Researcher: The target is a peptidase inhibitor family I36 protein from Actinomadura: MPSTLTRKTALLGSALALASAGALAPAGAAPASADAPAASAVRGKCGGNVPANPVRWSYGKGSCALLGRPGAWHGFRWTATDGYAALQIMTYNTRGQAYWVKCGSGGGVCQVPIGNHAFTPRFRGWDALRFAHIWISY

The starting binder is this nanobody: QLQLVESGGGLVQAGGSLRLSCTASGSSFGMGWFRQGPGKEREFVASIRVIGGRTYYADSVKGRFTISRDNAKNTLYLQMNSLKSEDTAVYYCAAVESPSLDERYKHWGKGTRVTVSS

Co-folded model of the target and the binder:
Amino acid sequence: MPSTLTRKTALLGSALALASAGALAPAGAAPASADAPAASAVRGKCGGNVPANPVRWSYGKGSCALLGRPGAWHGFRWTATDGYAALQIMTYNTRGQAYWVKCGSGGGVCQVPIGNHAFTPRFRGWDALRFAHIWISY
Amino acid sequence: QLQLVESGGGLVQAGGSLRLSCTASGSSFGMGWFRQGPGKEREFVASIRVIGGRTYYADSVKGRFTISRDNAKNTLYLQMNSLKSEDTAVYYCAAVESPSLDERYKHWGKGTRVTVSS
């Protein structure tokens, strides 16, 4: 098995961020990556937001597509109404299968392996204690 | 394994009061009350952070219900005042063990029934 993370997409869960680049291919999409539409579409920061509550997952999506390269990662900075709001971000493994990366709770930087995919990120939120909100920049 | 046992449910007339209890077998980060009325989805009622005691309420119960906890006994309470027929439900106690969990509530009691009559 290769020992370098530059050519691997993390298959599950938490990812150790070593490097990031903005670009992706959609799940199950053709292998050709899209042109860097995130760079052309955004002169400022890309963003998103999602509610969080103790009953069910809430869903949202980003304002920009990402265009990745083999082994690429992307950092998502996020804040929340409180320290208990939890964020997950959908990405894709090397076989194009979608999965949710756990970003923890309360905000911070979530490093997401985006690999050789192009997609607009999707988000979901949950909060154990209250109705809250999550704001994301990437 | 964290166990949660509710008690204190029963039949009460509208305008009345009832206190629910939930005894936990161990420590948690946060605890909450949820309820499910006839033909309805489960809904959030109230929660408390164990450390610091900060409380949160659904709008439908603010001012009428009070959540509290006895830390020494690992017991959660819900004081329900000014009860209405729409408060009729099975009330569930739930707990979250760690603030770093980003999973839905995993630990639930079996519920205690509250019926509010005319």
């Amino acid at each position: 098995m290769p020992s370098t993370l530059t050519r691997k997409t993390a298959l599950l869960g938490s990812a150790l961020a070593l490097a990031s680049a903005g670009a992706l291919a959609p799940a199950g999409a053709a292998p050709a990556s899209a042109d860097a539409p995130a760079a052309s579409a955004v002169r400022g920061k890309c963003g998103g937001n999602v509610p969080a509550n103790p009953v069910r997952w809430s869903y949202g999506k980003g304002s920009c597509a990402l265009l990745g390269r083999p082994g690429a990662w992307h950092g998502f900075r996020w804040t929340a109404t409180d320290g208990y709001a939890a964020l997950q971000i959908m990405t894709y493994n090397t076989r194009g299968q979608a999965y949710w990366v756990k970003c923890g709770s309360g905000g911070g930087v979530c490093q997401v392996p985006i690999g050789n995919h192009a997609f607009t990120p999707r988000f979901r939120g949950w909060d154990a204690l209250r109705f809250a909100h999550i704001w994301i920049s990437y | 394994q964290l166990q949660l046992v509710e008690s204190g449910g029963g039949l009460v007339q509208a305008g009345g009061s009832l206190r629910l209890s939930c005894t936990a077998s161990g420590s948690s980060f946060g605890m909450g009350w949820f309820r499910q009325g006839p033909g309805k989805e489960r809904e959030f009622v109230a929660s408390i952070r164990v450390i610091g005691g900060r409380t949160y309420y659904a709008d439908s119960v603010k001012g009428r219900f009070t959540i509290s906890r006895d830390n020494a006994k690992n017991t959660l309470y819900l004081q329900m005042n000014s009860l209405k027929s729409e408060d009729t439900a099975v009330y569930y106690c739930a707990a979250v063990e760690s603030p770093s969990l980003d999973e839905r509530y995993k630990h639930w009691g079996k519920g205690t029934r509250v019926t509010v009559s005319s």

Where do they meet?

Modeller: Numbering runs sequentially along each chain, with no antibody scheme. The site consists mostly of target loops, carrying Pro54 to Trp57, Tyr84 and Ala128 to Phe131, beside strand residues such as Lys102 and Trp126. The nanobody meets it with both its framework and its variable loops, the CDRs. Every structure, gain and loss described here is a computational estimate, not a measurement.

Researcher: What does mutating the binder's isoleucine 48 to proline do?

Modeller: It comes out behind the start in the prediction. Ile48, at the base of CDR2, only grazes target Leu129, yet the variant has no reliable placement. Proline may distort the backbone there. The start remains the template, the best design so far, on which each step builds.

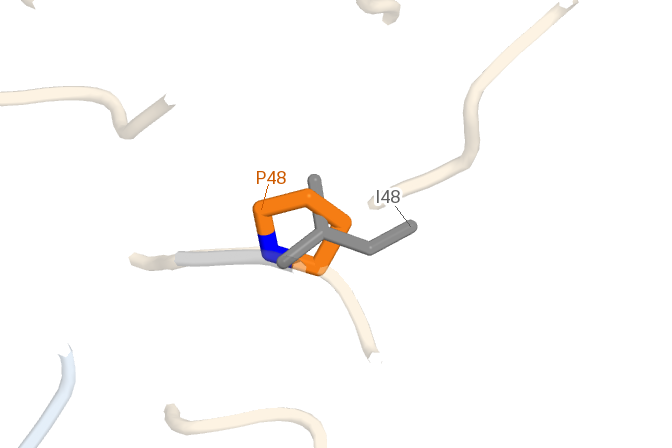
Isoleucine 48 to proline, old side chain gray and new orange; target residues, otherwise blue, are too distant to appear. Here and below, any dashes link polar atoms that lie close in one sampled model; only those that persist from model to model count as bonds in the text.

Researcher: And tyrosine 105 to isoleucine, in CDR3?

Modeller: That falls far behind. Tyr105 rests against target Trp126 and Ala128 and hydrogen-bonds to the Ala128 backbone. Isoleucine has neither ring nor hydroxyl, which may be why no convincing complex emerges.

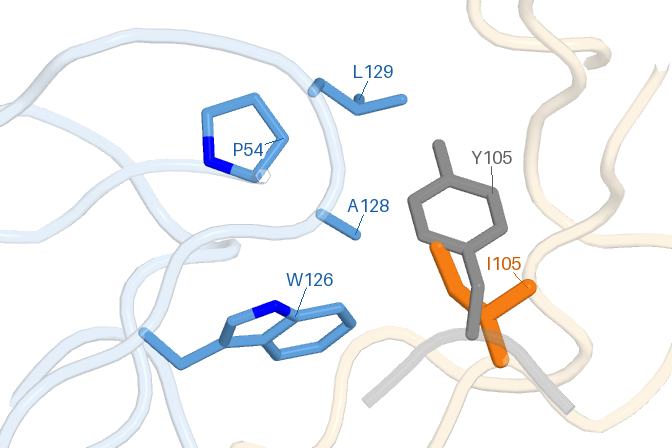
Tyrosine 105 to isoleucine, with target Trp126 and Ala128.

Researcher: What about valine 96 to tyrosine?

Modeller: The prediction puts it far behind. Val96, early in CDR3, lightly brushes target Trp126 and Ala128. With tyrosine the binding position is uncertain, perhaps because the ring lacks room.

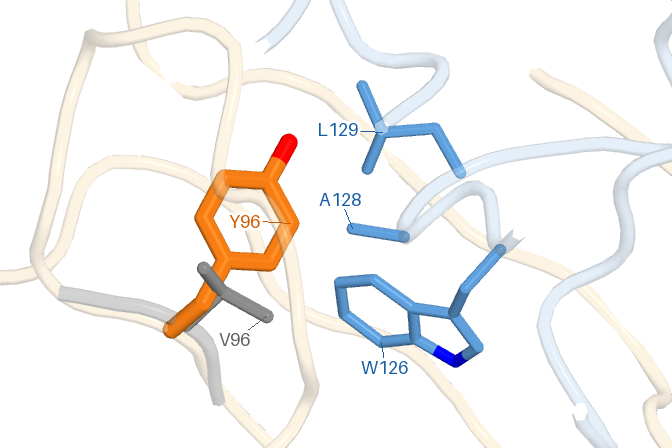
Valine 96 to tyrosine, with target Trp126, Ala128 and Leu129.

Researcher: Serine 47 to glycine?

Modeller: It comes out far behind. This framework serine lies against target Leu129 and hydrogen-bonds to its backbone. Glycine removes the side chain and leaves no dependable pose, suggesting that this small polar contact is an anchor.

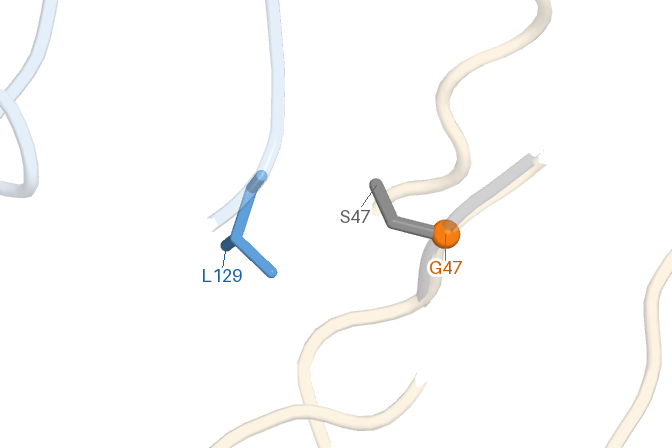
Serine 47 to glycine, beside target Leu129.

Researcher: How does aspartate 102 to threonine fare with arginine 104 to asparagine?

Modeller: Together they land far behind. In CDR3, Asp102 touches target Lys102, while Arg104 lies against target Trp57 and Trp126 and hydrogen-bonds to the Val55 backbone. The variant, lacking both charges, cannot be placed reliably, and neither mutation can be blamed alone.

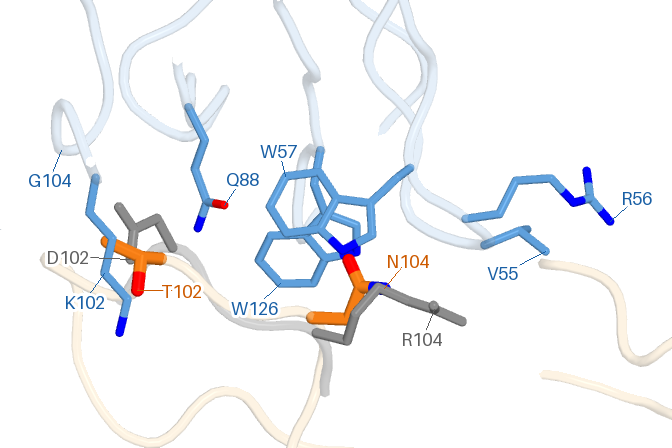
Aspartate 102 to threonine and arginine 104 to asparagine, with target Val55, Trp57, Lys102 and Trp126.

Researcher: Tyrosine 105 to glutamate?

Modeller: This comes out behind, with an uncertain pose. A negative charge probably substitutes poorly for a ring against the largely nonpolar target Trp126 and Ala128.

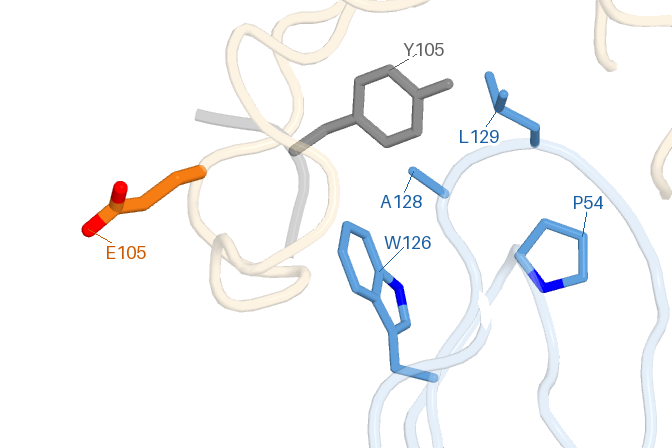
Tyrosine 105 to glutamate, with target Trp126 and Ala128.

Researcher: And phenylalanine 29 to tryptophan, in CDR1?

Modeller: It comes out ahead in the prediction and becomes the template. Both rings sit against target Tyr84 and Leu129, so the larger one may simply cover that hydrophobic patch more fully.

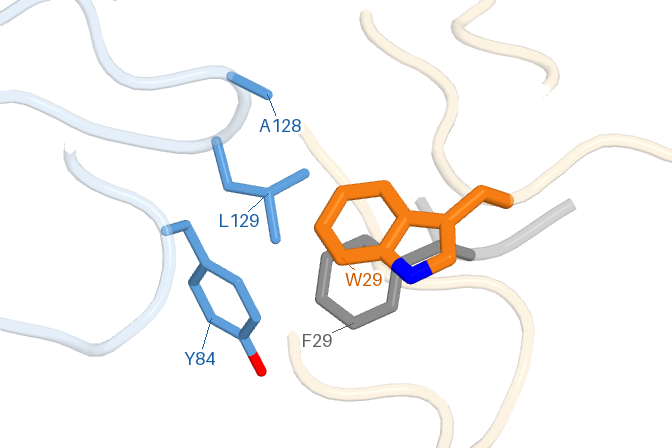
Phenylalanine 29 to tryptophan, with target Tyr84, Ala128 and Leu129.

Researcher: What about arginine 49 to methionine plus arginine 104 to valine?

Modeller: That pair falls far behind. In the template, Arg49 of CDR2 contacts target Tyr84 and Leu129, and Arg104 contacts target Arg56, Trp57 and Trp126. The shorter, nonpolar replacements give no trustworthy pose, and their effects cannot be separated.

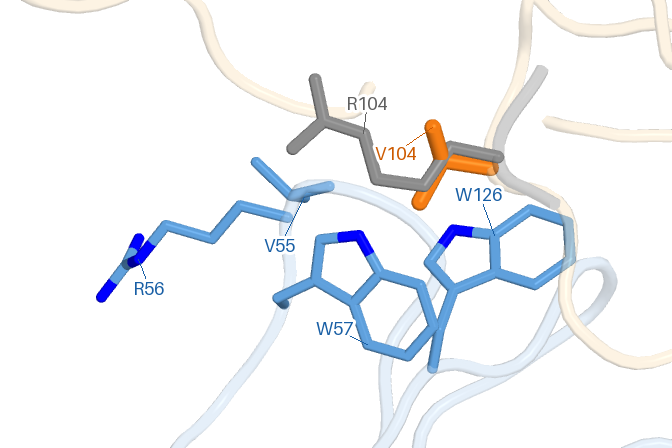
Arginine 104 to valine, with target Arg56, Trp57 and Trp126.

Researcher: Tyrosine 105 to phenylalanine?

Modeller: It comes out far behind, without a reliable placement. The ring that meets target Trp126 is still available and only the hydroxyl is gone, which points to the hydrogen bond with the target's Ala128 backbone as important.

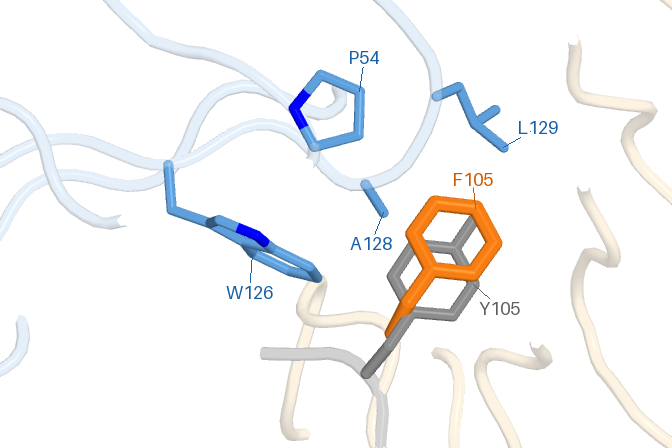
Tyrosine 105 to phenylalanine, with target Trp126 and Ala128.

Researcher: How about isoleucine 51 to serine with arginine 104 to glutamine?

Modeller: This step comes out ahead, and both mutations enter the template. Position 51, in CDR2, has no lasting target contact either way. Gln104 keeps target Trp57 and Trp126 but no longer touches Arg56. Removing a positive charge beside that arginine may help, though the serine could also contribute.

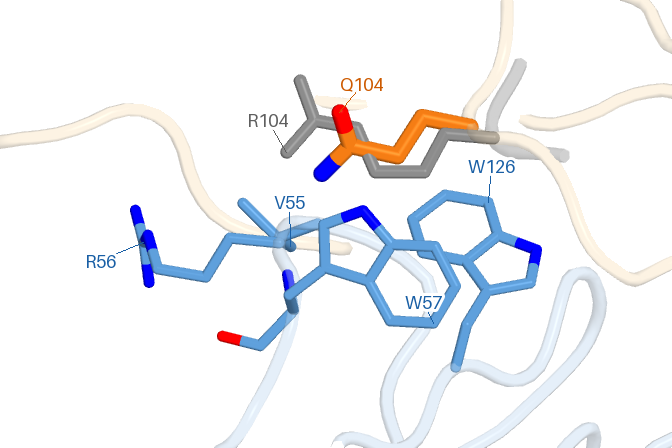
Arginine 104 to glutamine, with target Arg56, Trp57 and Trp126.

Researcher: Leucine 101 to tyrosine, with glutamine 104 back to arginine?

Modeller: The prediction places that behind. Leu101, in CDR3, touches target Tyr84 and Ser105, and its backbone hydrogen-bonds to Trp126. Tyr101 bonds instead to target Gln88 and lies against Gly104 and Ser105. Binder Arg104 again meets target Arg56. Either change could be responsible.

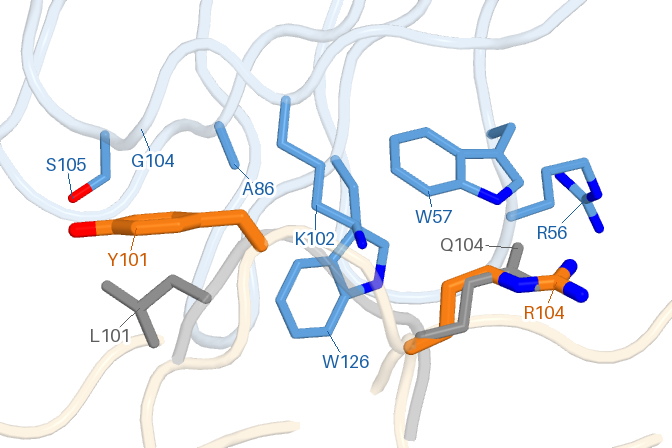
Leucine 101 to tyrosine and glutamine 104 to arginine, with target Arg56, Gly104, Ser105 and Trp126.

Researcher: Tyrosine 105 to valine?

Modeller: Far behind the template, with no settled pose. Valine cannot supply tyrosine's hydrogen bond to target Ala128 and is probably too short to cover Trp126.

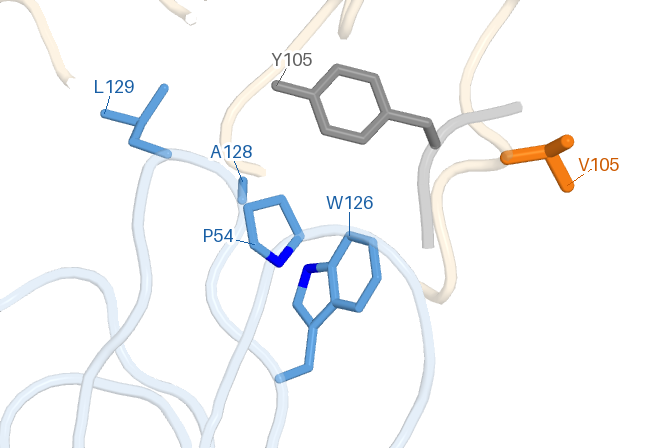
Tyrosine 105 to valine, with target Trp126 and Ala128.

Researcher: What happens with glutamate 103 to valine and glutamine 104 to tyrosine?

Modeller: They come out behind. Glu103 makes a salt bridge with target Lys102 and a backbone hydrogen bond to Trp126; valine trades both for contact with Trp57. Tyr104 retains only target Trp126. Binder Leu101 also loses target Tyr84 and Ser105, and binder Asp102 stops resting against Lys102, suggesting that the pair unsettles CDR3.

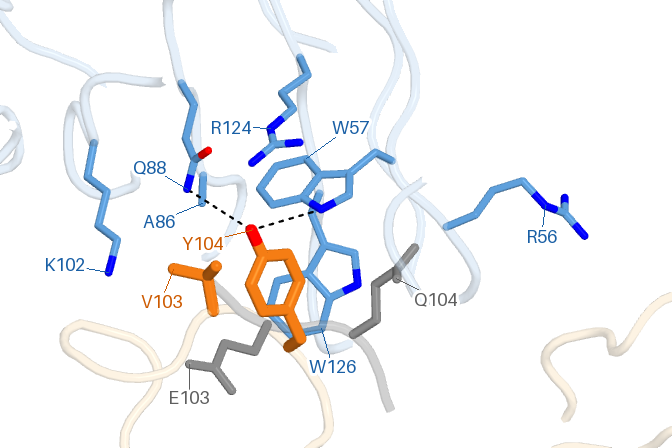
Glutamate 103 to valine and glutamine 104 to tyrosine, with target Trp57, Lys102 and Trp126.

Researcher: And glutamine 104 to proline?

Modeller: Proline comes out ahead and joins the template. It keeps target Trp57 and Trp126, while contacts appear elsewhere: binder Trp29 with target Ala128, binder Tyr56 with target Tyr84, and binder Leu101 with target Trp126, though it leaves Ser105. Proline's ring may suit the tryptophans while holding CDR3 in a favorable shape.

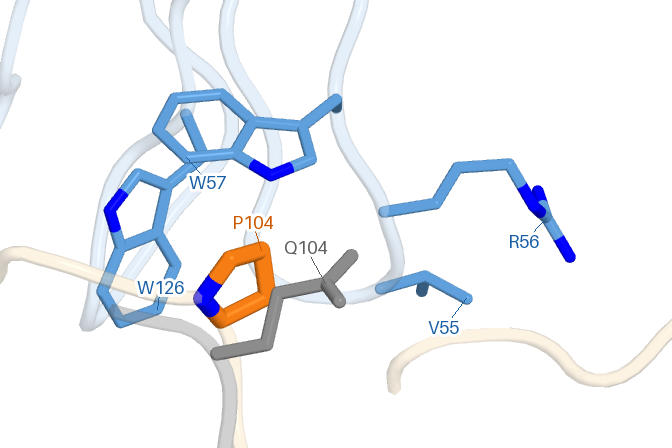
Glutamine 104 to proline, with target Trp57 and Trp126.

Researcher: Serine 47 to arginine?

Modeller: That drops far behind. The serine's hydrogen bond to target Leu129 disappears, and arginine only skims Ala128. The binder shifts, making new contacts with target Pro54, Val55 and the Leu129 backbone, but its Trp29 loses target Tyr84, Ala128 and Leu129. The long side chain probably cannot fit the earlier arrangement.

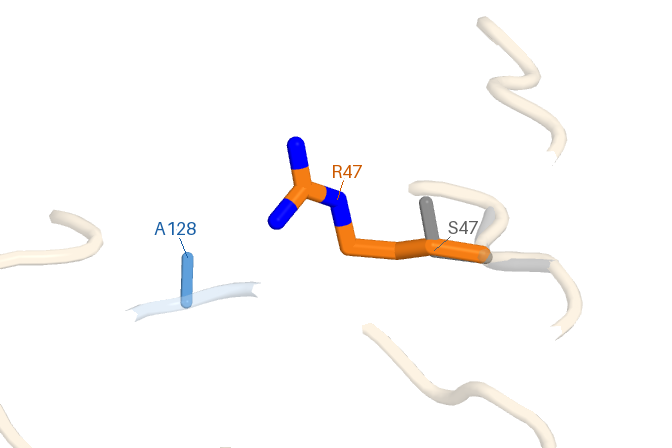
Serine 47 to arginine, beside target Ala128.

Researcher: What about tryptophan 29 to isoleucine with aspartate 102 to tyrosine?

Modeller: The pair comes out far behind, with no credible placement. It removes both the ring covering target Tyr84, Ala128 and Leu129 and the charge that now forms a salt bridge with target Lys102. Either loss could matter.

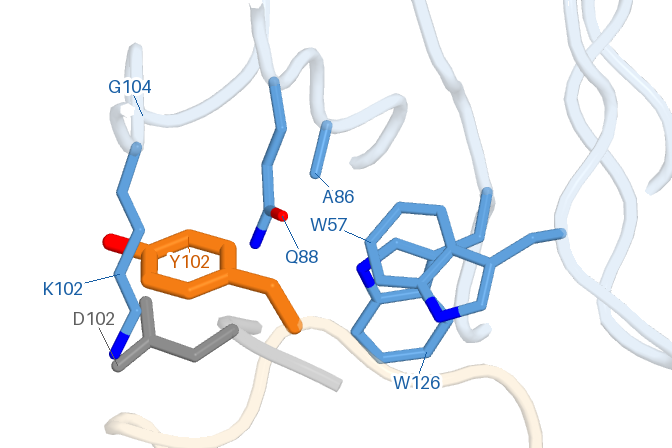
Aspartate 102 to tyrosine, with target Gln88, Lys102 and Trp126.

Researcher: Leucine 101 to tyrosine on its own?

Modeller: It ends up far behind in the prediction. Leu101 nestles against target Tyr84, Trp126 and Ala128, with a backbone hydrogen bond to Trp126. Tyrosine offers only a backbone bond to target Gln88. Binder Trp29 also loses target Ala128, and binder Tyr56 loses target Tyr84, so the bulkier side chain seems to disturb a shared cluster.

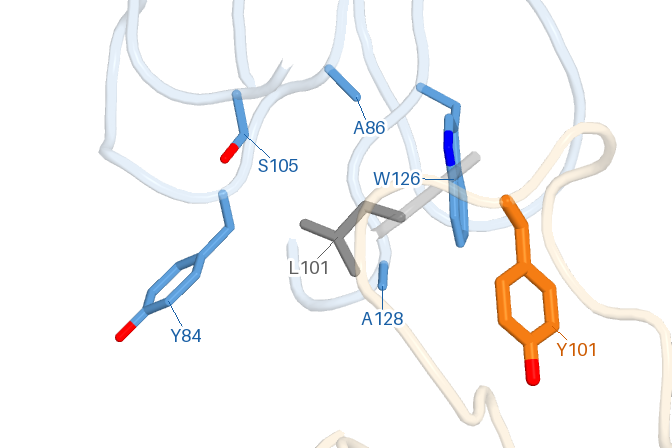
Leucine 101 to tyrosine, with target Tyr84, Trp126 and Ala128.

Researcher: Which design is best overall?

Modeller: The one carrying phenylalanine 29 to tryptophan, isoleucine 51 to serine and arginine 104 to proline, by way of glutamine. It comes out far ahead of the start, with a confidently predicted interface: QLQLVESGGGLVQAGGSLRLSCTASGSSWGMGWFRQGPGKEREFVASIRVSGGRTYYADSVKGRFTISRDNAKNTLYLQMNSLKSEDTAVYYCAAVESPSLDEPYKHWGKGTRVTVSS

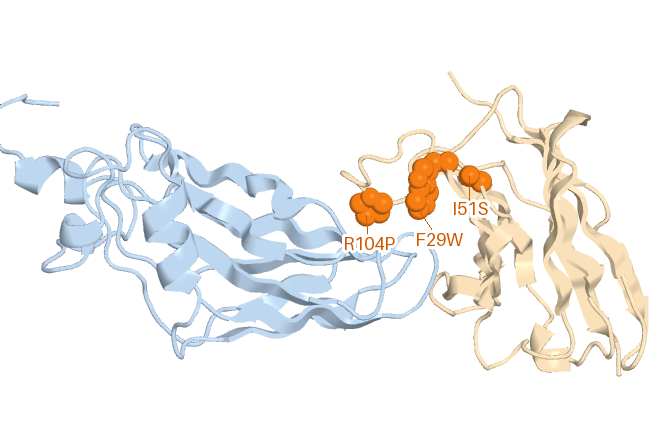
The whole final complex, target pale blue and binder pale orange, with side chains that differ from the start as orange spheres.

Researcher: So what does this target want from a binder?

Modeller: The predictions favor covering target Tyr84, Trp126, Ala128 and Leu129 with a hydrophobic cluster that includes tryptophan at binder position 29 and leucine at 101. They favor proline at 104 against the target's Trp57 and Trp126, and two hydroxyls aimed at target backbone: Ser47 to Leu129 and Tyr105 to Ala128.

Acidic side chains at 102 and 103 appear to suit target Lys102, though they change only in paired mutations. Binder Phe34, Phe44 and Tyr56 add aromatic packing, and Glu41 pairs with target Arg56, but no step tests them.

The predictions argue against replacing Tyr105, even with phenylalanine, and against glycine or arginine at 47, proline at 48, and tyrosine at 96 or 101.